# Antibody Fv variants against a SchA/CurD-like protein

The target is a SchA/CurD-like domain-containing protein from Sphaerisporangium.

Target sequence: MPYAALTFRVRPGHEDELAEVFTSGPALESPVITDEHGRETARLLGTGVFVKDDVLVRFIHYEGDFSGIARHLASQRHVHVIEDRIVPYLADARDTATADGFAAFFRAASMRCLTQSSADTQPART

Starting Fv, with heavy (H:) and light (L:) chains each numbered sequentially: VH: EVQLVQSGAEVKKPGASVKVSCKASGYIFTNYALHWVRQAPGQGLEWIGYILPRDGRATYRRKFQGRVTMTADTSTSTVYMELSSLRSEDTAVYYCARFSFDFEGRLKAYWGQGTLVTVSS VL: DVQVTQSPSSLSASVGDRVTITCRSSQSLLSPRGFNFLSWYLHKPGKAPQLLIYEASILASGVPDRFSGSGSGTDFTLTISSLQPEDFATYYCQQTLPPKLTFGQGTKVEIK

Folding the sequences together gives this model.
Amino acid sequence: MPYAALTFRVRPGHEDELAEVFTSGPALESPVITDEHGRETARLLGTGVFVKDDVLVRFIHYEGDFSGIARHLASQRHVHVIEDRIVPYLADARDTATADGFAAFFRAASMRCLTQSSADTQPART
Amino acid sequence: EVQLVQSGAEVKKPGASVKVSCKASGYIFTNYALHWVRQAPGQGLEWIGYILPRDGRATYRRKFQGRVTMTADTSTSTVYMELSSLRSEDTAVYYCARFSFDFEGRLKAYWGQGTLVTVSS
Amino acid sequence: DVQVTQSPSSLSASVGDRVTITCRSSQSLLSPRGFNFLSWYLHKPGKAPQLLIYEASILASGVPDRFSGSGSGTDFTLTISSLQPEDFATYYCQQTLPPKLTFGQGTKVEIK
Repeated sequence: MPYAALTFRVRPGHEDELAEVFTSGPALESPVITDEHGRETARLLGTGVFVKDDVLVRFIHYEGDFSGIARHLASQRHVHVIEDRIVPYLADARDTATADGFAAFFRAASMRCLTQSSADTQPART
Repeated sequence: EVQLVQSGAEVKKPGASVKVSCKASGYIFTNYALHWVRQAPGQGLEWIGYILPRDGRATYRRKFQGRVTMTADTSTSTVYMELSSLRSEDTAVYYCARFSFDFEGRLKAYWGQGTLVTVSS
Repeated sequence: DVQVTQSPSSLSASVGDRVTITCRSSQSLLSPRGFNFLSWYLHKPGKAPQLLIYEASILASGVPDRFSGSGSGTDFTLTISSLQPEDFATYYCQQTLPPKLTFGQGTKVEIK
């Protein structure tokens, strides 16, 4: 039941505009990530986007192999549409127009996971 | 399937207010903005604004600022648009709409059936 | 706000005619990745508007291939190669650059 988080800096004062952009894309619906042979290697189970001041955080709830998720997202056309629409609100420039640039950004934006748990992973009590 | 179902036609006098509803179904209501667009007889389509249902914040076209209020009720998945100080030129068909991109980056447009608002003395 | 202007405002045509409608934007609608944030709609009285074209040139689902779109940046064109009886309607371009949407003033296509 792993969680991952991405973070990057945004220009303060544009939360409503950012919200409109992030609500103009698809809801997360069981997107399946496959390897080169068409075998499922991961699933995106949930996502949320949060902003406060100049900090934007996206969390990702997934199952399976996370290493393929960045490449899968970078190949999705709607992800690139969102990237173009947020450009006016970014504090720092980034190259996400190419798959390699997106993957580099994704790695750089990834947060260190200190801990994670859920109700489903709590130990049984004796 | 995405559906947007609007309230019925309204007849109002100048100076009154009208509140049009738009009930959404077939998707997670709080994940998408809802827009309002109108068409007066003999006129083109006119964008009014949008509301973000998750926190109820709205953005209005400058022309409507001060006369329009949009609200959302997450318990019923319904958006309301209220237009005050009505004039005869506010006579129009009012549409709610969801403009969004699918996983392929394709624009999808989902429209309500429209609500005729007639302003006459 | 981004302004979009259509031409002509109306036209008369016969079934089978080729029809061309233009849309000009006050600023470029071309994204850094090469997407044009421009859509075309068909609208008939008493019905909801119908999406025809998005990203300047891509047909929406179920739209006949007699409709085509072209252009980039600030100048765009909708073409109907052979007008059909159901195509008499008003056509709108719509710019979709965030955060606001803008429709052109419309082009009414009438039967001659």

Every structure here, and every gain, loss or tie, is computed rather than measured.

## Step 1: H:p.Phe101Tyr

H:Phe101, in CDR-H3, rests against target Val81 and forms a backbone-to-backbone hydrogen bond with target Ser24. The H:p.Phe101Tyr variant is predicted to bind far more strongly than the start and becomes the baseline.

Tyrosine keeps the same contacts. Elsewhere, H:His35 gains a hydrogen bond to target Glu20, H:Leu52 meets target Asp16 and H:Ser100 meets target Ser24, while H:Tyr32 stops packing against target Gly25. The added hydroxyl has no evident partner, so a polar tip may help indirectly, by changing how the heavy chain settles.

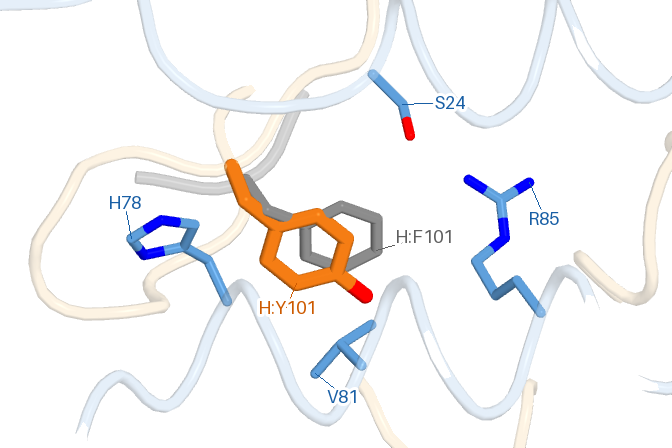
H:p.Phe101Tyr, with the old side chain in gray, the new one in orange, and target Ser24, His78, Val81 and Arg85 in blue. Throughout, dashed lines are the polar contacts of just the one model drawn; only those that persist from model to model count as bonds in the text.

## Step 2: H:p.Ser100Thr

H:Ser100, the preceding CDR-H3 residue, lies against target Ser24. The predicted outcome of H:p.Ser100Thr for engagement of the target is essentially no change, so serine stays.

Threonine touches the same residue. Its extra methyl group seems to fit beside this target loop without finding anything new.

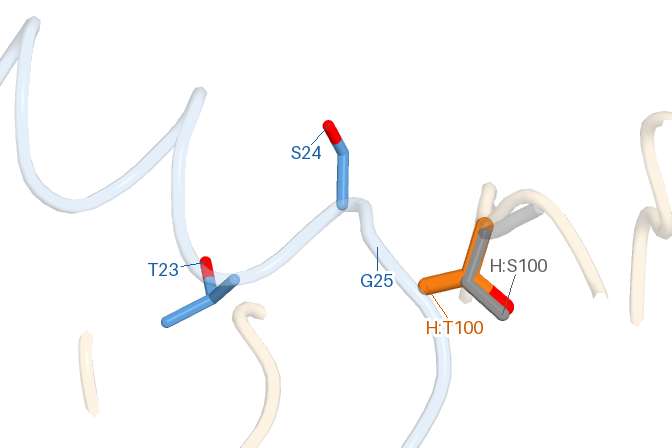
H:p.Ser100Thr beside target Thr23, Ser24 and Gly25.

## Step 3: H:p.Tyr101Asp

H:Tyr101 bonds to target Ser24 through the backbone and packs against target Val81. Binding is modelled for the H:p.Tyr101Asp variant, and the result is a large loss relative to the baseline. The mutation is dropped.

Aspartate keeps the backbone bond but loses target Val81. It is probably too short to cover the valine, and a carboxylate is costly to strip of water near a nonpolar surface.

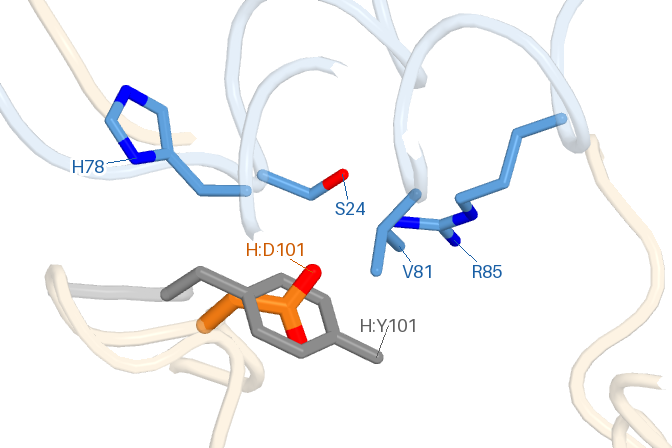
H:p.Tyr101Asp with target Ser24, His78, Val81 and Arg85.

## Step 4: L:p.Tyr54Glu

L:Tyr54, a framework residue, only grazes target Arg77. The L:p.Tyr54Glu variant is expected to bind about as strongly as the baseline, which stands.

Glutamate makes no stable contact with the target, and H:Leu52 loses its contact with target Asp16. No salt bridge forms with target Arg77, suggesting that this position is too peripheral for an opposite charge to help.

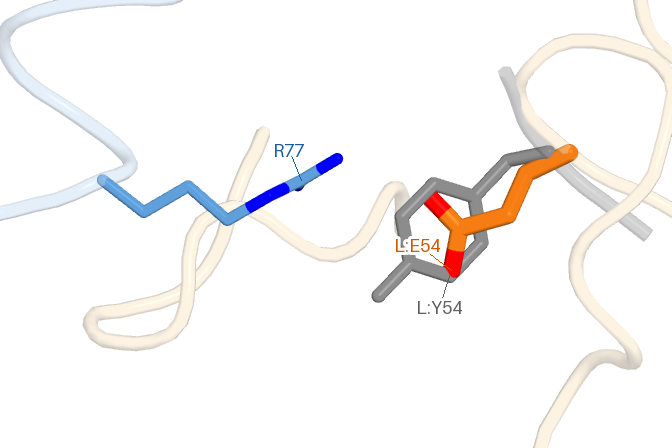
L:p.Tyr54Glu with target Arg77.

## Step 5: H:p.Tyr101Arg

H:Tyr101 still spans the gap between target Ser24, in a loop, and target Val81, in a helix. The computed outcome of H:p.Tyr101Arg for engagement of the target is an improvement, and this variant becomes the baseline.

Arginine retains those contacts and also reaches target His78, although its charge comes close to that of target Arg77. L:Phe37 trades target Asp84 for Val81, and H:His35 loses its bond to target Glu20. Across the residues tried here, the likely preference is for a side chain long enough to cover the valine, as aspartate is not, and with a polar end, which phenylalanine lacks.

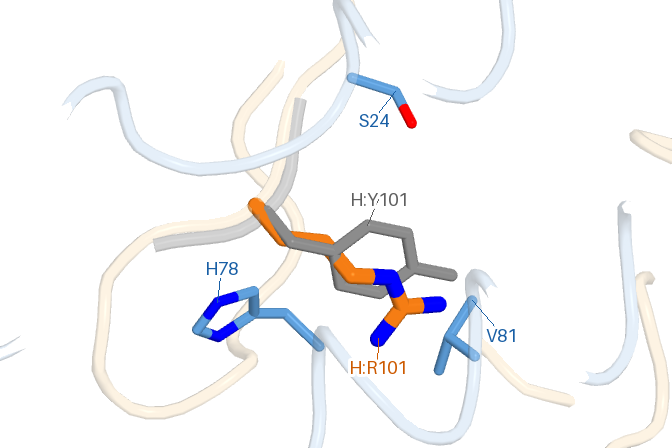
H:p.Tyr101Arg with target Ser24, His78 and Val81.

## Step 6: L:p.Arg33Gly

L:Arg33, in CDR-L1, forms a salt bridge and a backbone hydrogen bond with target Asp84, hydrogen-bonds to target His80 and Thr96, and touches target Ala97. For the L:p.Arg33Gly variant, predicted binding falls far below the baseline, so arginine stays.

The variant cannot be placed reliably on the target, leaving its contacts unknown. Glycine presumably removes an anchoring side chain and may also loosen the loop.

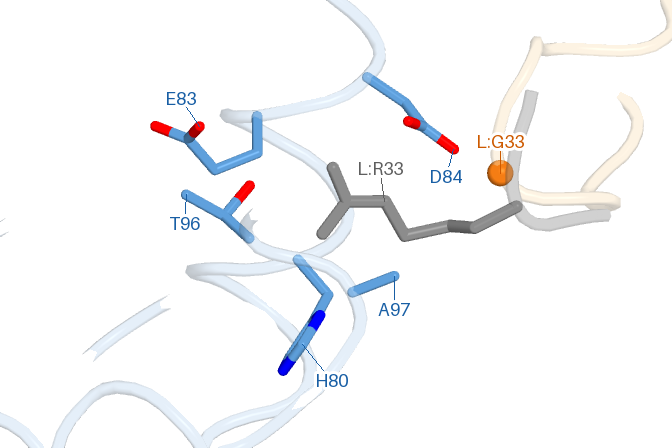
L:p.Arg33Gly laid onto the baseline pose, with target His80, Glu83, Asp84, Thr96 and Ala97.

## Step 7: L:p.Glu55Tyr

L:Glu55, in CDR-L2, makes a salt bridge with target Arg77. The L:p.Glu55Tyr variant is predicted to bind about as well as the baseline and is not carried forward.

Tyrosine packs against that arginine instead. H:Ala33 and H:His35 gain hydrogen bonds to target Thr23 and Glu20, respectively. H:Arg101 is no longer close to target Arg77 or His78, and L:Pro98 leaves target Val21. These exchanges may cancel out, and the salt bridge appears replaceable.

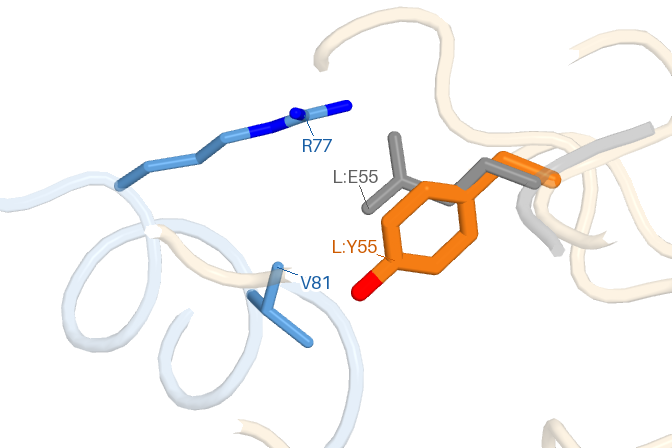
L:p.Glu55Tyr with target Arg77 and Val81.

## Step 8: H:p.Tyr32Asn

H:Tyr32, in CDR-H1, hydrogen-bonds to the backbone of target Gly25 and Ala27. The modelled effect of H:p.Tyr32Asn on engagement of the target is a loss, and tyrosine is retained.

Asparagine bonds to the backbone of target Thr23 instead. H:Leu52 picks up target Glu20, while H:Ser100 loses target Ser24. The shorter side chain probably cannot reach the same stretch of loop, and its substitute bond does not seem to compensate.

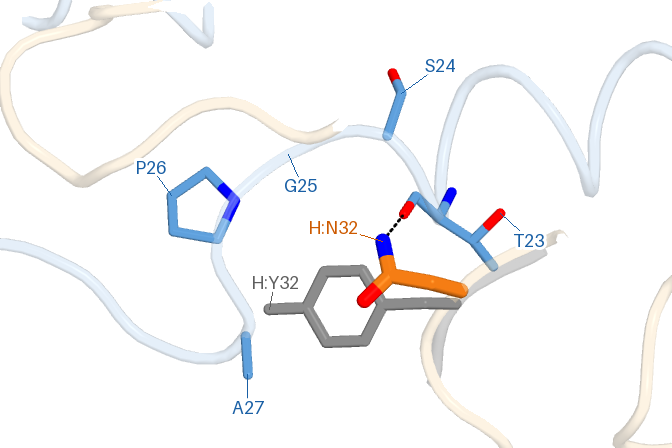
H:p.Tyr32Asn along target Thr23, Ser24, Gly25, Pro26 and Ala27.

## Step 9: L:p.Pro98Tyr

L:Pro98, in CDR-L3, sits against target Val21 and Arg85. Binding is computed for the L:p.Pro98Tyr variant, and the result is a gain over the baseline. The mutation is carried forward alongside H:Arg101.

Tyrosine exchanges the old contacts for packing against target Pro88. H:Ala33 gains a backbone hydrogen bond to target Thr23, H:His35 bonds to and packs against target Glu20, and H:Arg101 loses target His78. Aromatic rings often stack well on proline, which may explain the gain. Similar heavy-chain changes bring no net benefit in step 7, so they are a less likely explanation by themselves.

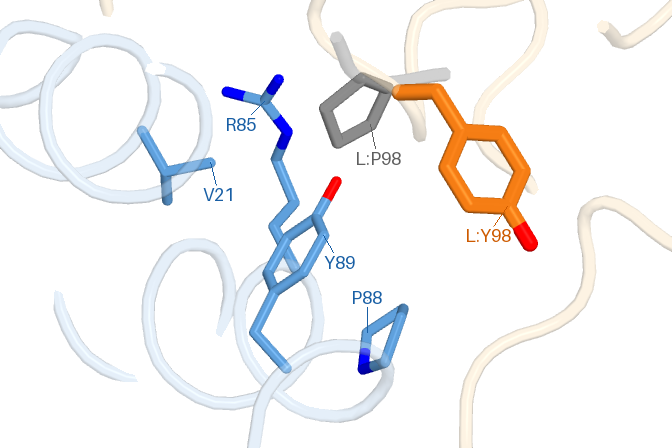
L:p.Pro98Tyr with target Val21, Arg85, Pro88 and Tyr89.

## Step 10: L:p.Arg33Glu

In the new baseline, L:Arg33 still pairs with target Asp84 and contacts target His80, Thr96 and Ala97. The L:p.Arg33Glu variant is expected to bind far less strongly and is set aside.

No dependable bound arrangement emerges. Glutamate would bring negative charge close to target Glu83 and Asp84, making repulsion plausible. Since glycine also fares badly, however, losing the arginine's own interactions may be explanation enough.

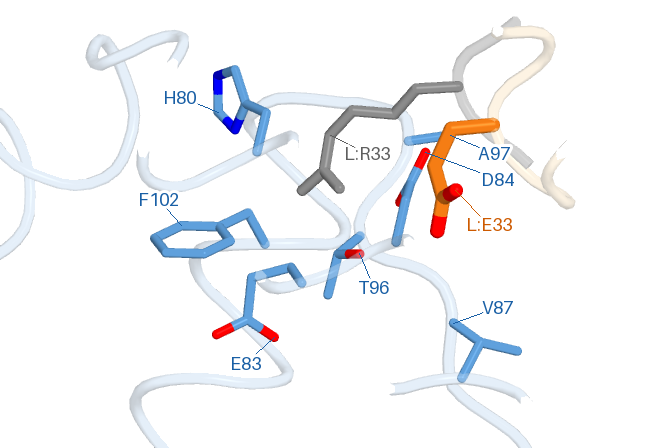
L:p.Arg33Glu laid onto the baseline pose, with target His80, Glu83, Asp84, Val87, Thr96, Ala97 and Phe102.

## Step 11: L:p.Leu97Tyr

L:Leu97, in CDR-L3, touches target Arg85 and hydrogen-bonds to it through its own backbone. The predicted outcome of L:p.Leu97Tyr for target engagement is no real change, so leucine stays.

Tyrosine preserves these interactions, adds a hydrogen bond to the backbone of target Asp84 and reaches target Pro88. The contacts do not explain why these additions bring no gain.

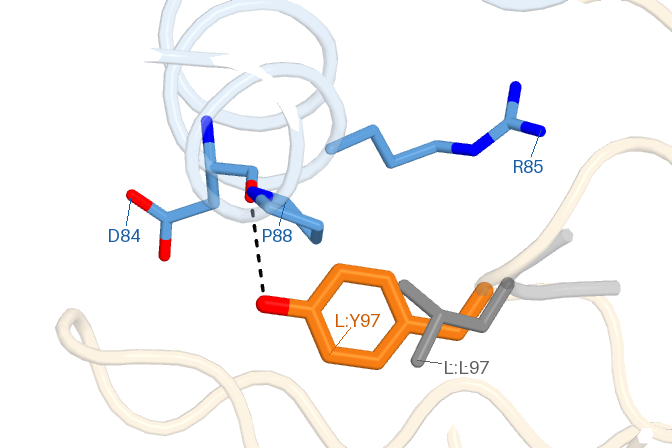
L:p.Leu97Tyr with target Asp84, Arg85 and Pro88.

## Step 12: H:p.Asn31Tyr

H:Asn31, in CDR-H1, makes only glancing contact with target Thr23. Modelled binding for the H:p.Asn31Tyr variant is on a par with the baseline, which is kept.

The ring lies against target Ala27, while H:Ala33 loses its backbone bond to target Thr23. A little new packing at the rim may offset the lost bond.

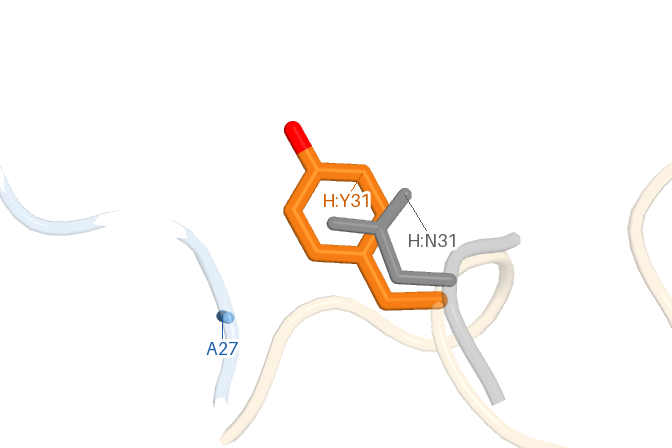
H:p.Asn31Tyr beside target Ala27.

## Step 13: H:p.Phe103Met

H:Phe103, in CDR-H3, nestles among target Pro26, Leu28, Glu29 and His78. The H:p.Phe103Met variant is predicted to bind about as strongly as the baseline, and phenylalanine remains.

Methionine touches only target Pro26. Nonpolar cover for that proline may be sufficient, with the ring's wider contacts contributing little.

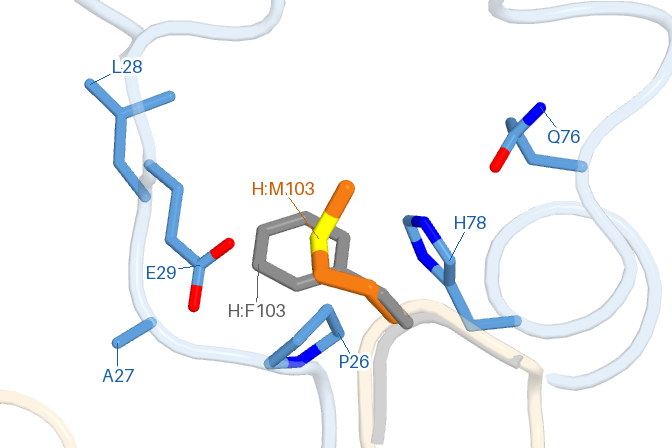
H:p.Phe103Met with target Pro26, Ala27, Leu28, Glu29, Gln76 and His78.

## Step 14: H:p.Tyr50Asn

H:Tyr50, in CDR-H2, hydrogen-bonds to the backbone of target Asp16 and leans on target Glu20. The computed outcome of H:p.Tyr50Asn for engagement of the target is a loss, leaving the baseline unchanged.

Asparagine hardly reaches target Glu20, and H:Leu52 and H:Arg57 both stop packing against target Asp16. H:Tyr32 gains packing against target Pro26 and Ala27, and L:Arg33 gains a salt bridge with target Glu83, apparently without making up the difference. Tyrosine's length likely helps seat CDR-H2 on the target helix.

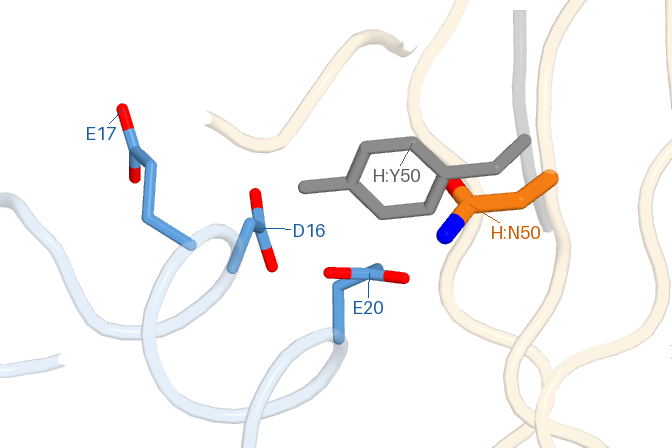
H:p.Tyr50Asn with target Asp16, Glu17 and Glu20.

## Step 15: L:p.Phe37Gln

L:Phe37, in CDR-L1, packs against target Val81 and Arg85. Binding is modelled for the L:p.Phe37Gln variant, and the result is a loss relative to the baseline. Phenylalanine is kept.

Glutamine merely brushes target Val81. L:Phe35 and L:Leu97 lose their packing against target Asp84 and Arg85, respectively, and H:Tyr32 loses its bond to target Gly25. A flat nonpolar ring probably covers the valine and the arginine's hydrocarbon stem better than a flexible amide does.

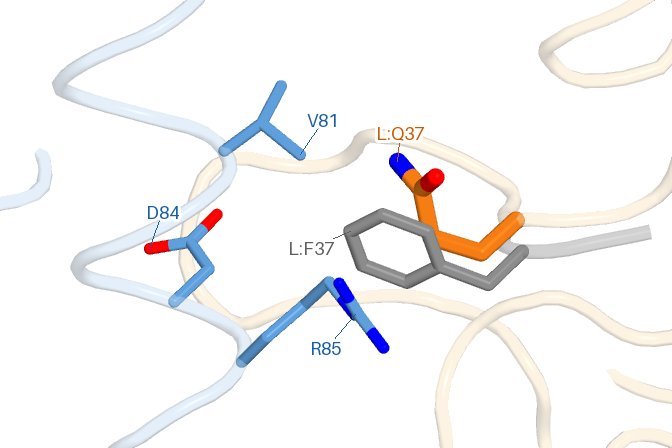
L:p.Phe37Gln with target Val81, Asp84 and Arg85.

## Final design

The best design in the series is the baseline from step 9, H:p.Phe101Arg + L:p.Pro98Tyr. It is predicted to bind far better than the start, and its interface is modelled with confidence.

Final sequence: VH: EVQLVQSGAEVKKPGASVKVSCKASGYIFTNYALHWVRQAPGQGLEWIGYILPRDGRATYRRKFQGRVTMTADTSTSTVYMELSSLRSEDTAVYYCARFSRDFEGRLKAYWGQGTLVTVSS VL: DVQVTQSPSSLSASVGDRVTITCRSSQSLLSPRGFNFLSWYLHKPGKAPQLLIYEASILASGVPDRFSGSGSGTDFTLTISSLQPEDFATYYCQQTLYPKLTFGQGTKVEIK

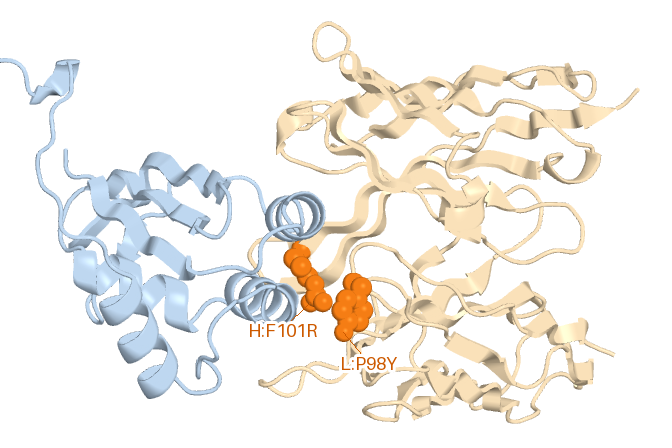
The whole final complex, with the target in pale blue, the binder in pale orange, and the side chains of H:p.Phe101Arg + L:p.Pro98Tyr as orange spheres.

## What this target wants from a binder

Along the target helix carrying His80, Val81, Asp84, Arg85 and Pro88, the predictions favor a positive anchor accompanied by aromatic rings. L:Arg33 pairs with target Asp84 and reaches the target loop at Thr96. L:Phe37 covers target Val81 and Arg85, and L:Tyr98 meets target Pro88.

On the heavy chain, they favor a long, polar-ended side chain at H:101, between target Ser24 and Val81, with arginine ahead of tyrosine and both well ahead of phenylalanine. They also favor tyrosines that can hydrogen-bond to the target backbone: H:Tyr32 at target Gly25 and Ala27, and H:Tyr50 at target Asp16.

Positions H:31, H:100, H:103, L:54, L:55 and L:97 each tolerate the one replacement tried, so contacts gained or lost need not shift predicted binding. The changes the predictions disfavor most are glycine or glutamate at L:33 and aspartate at H:101, followed by smaller amide side chains in place of the rings at H:32, H:50 and L:37.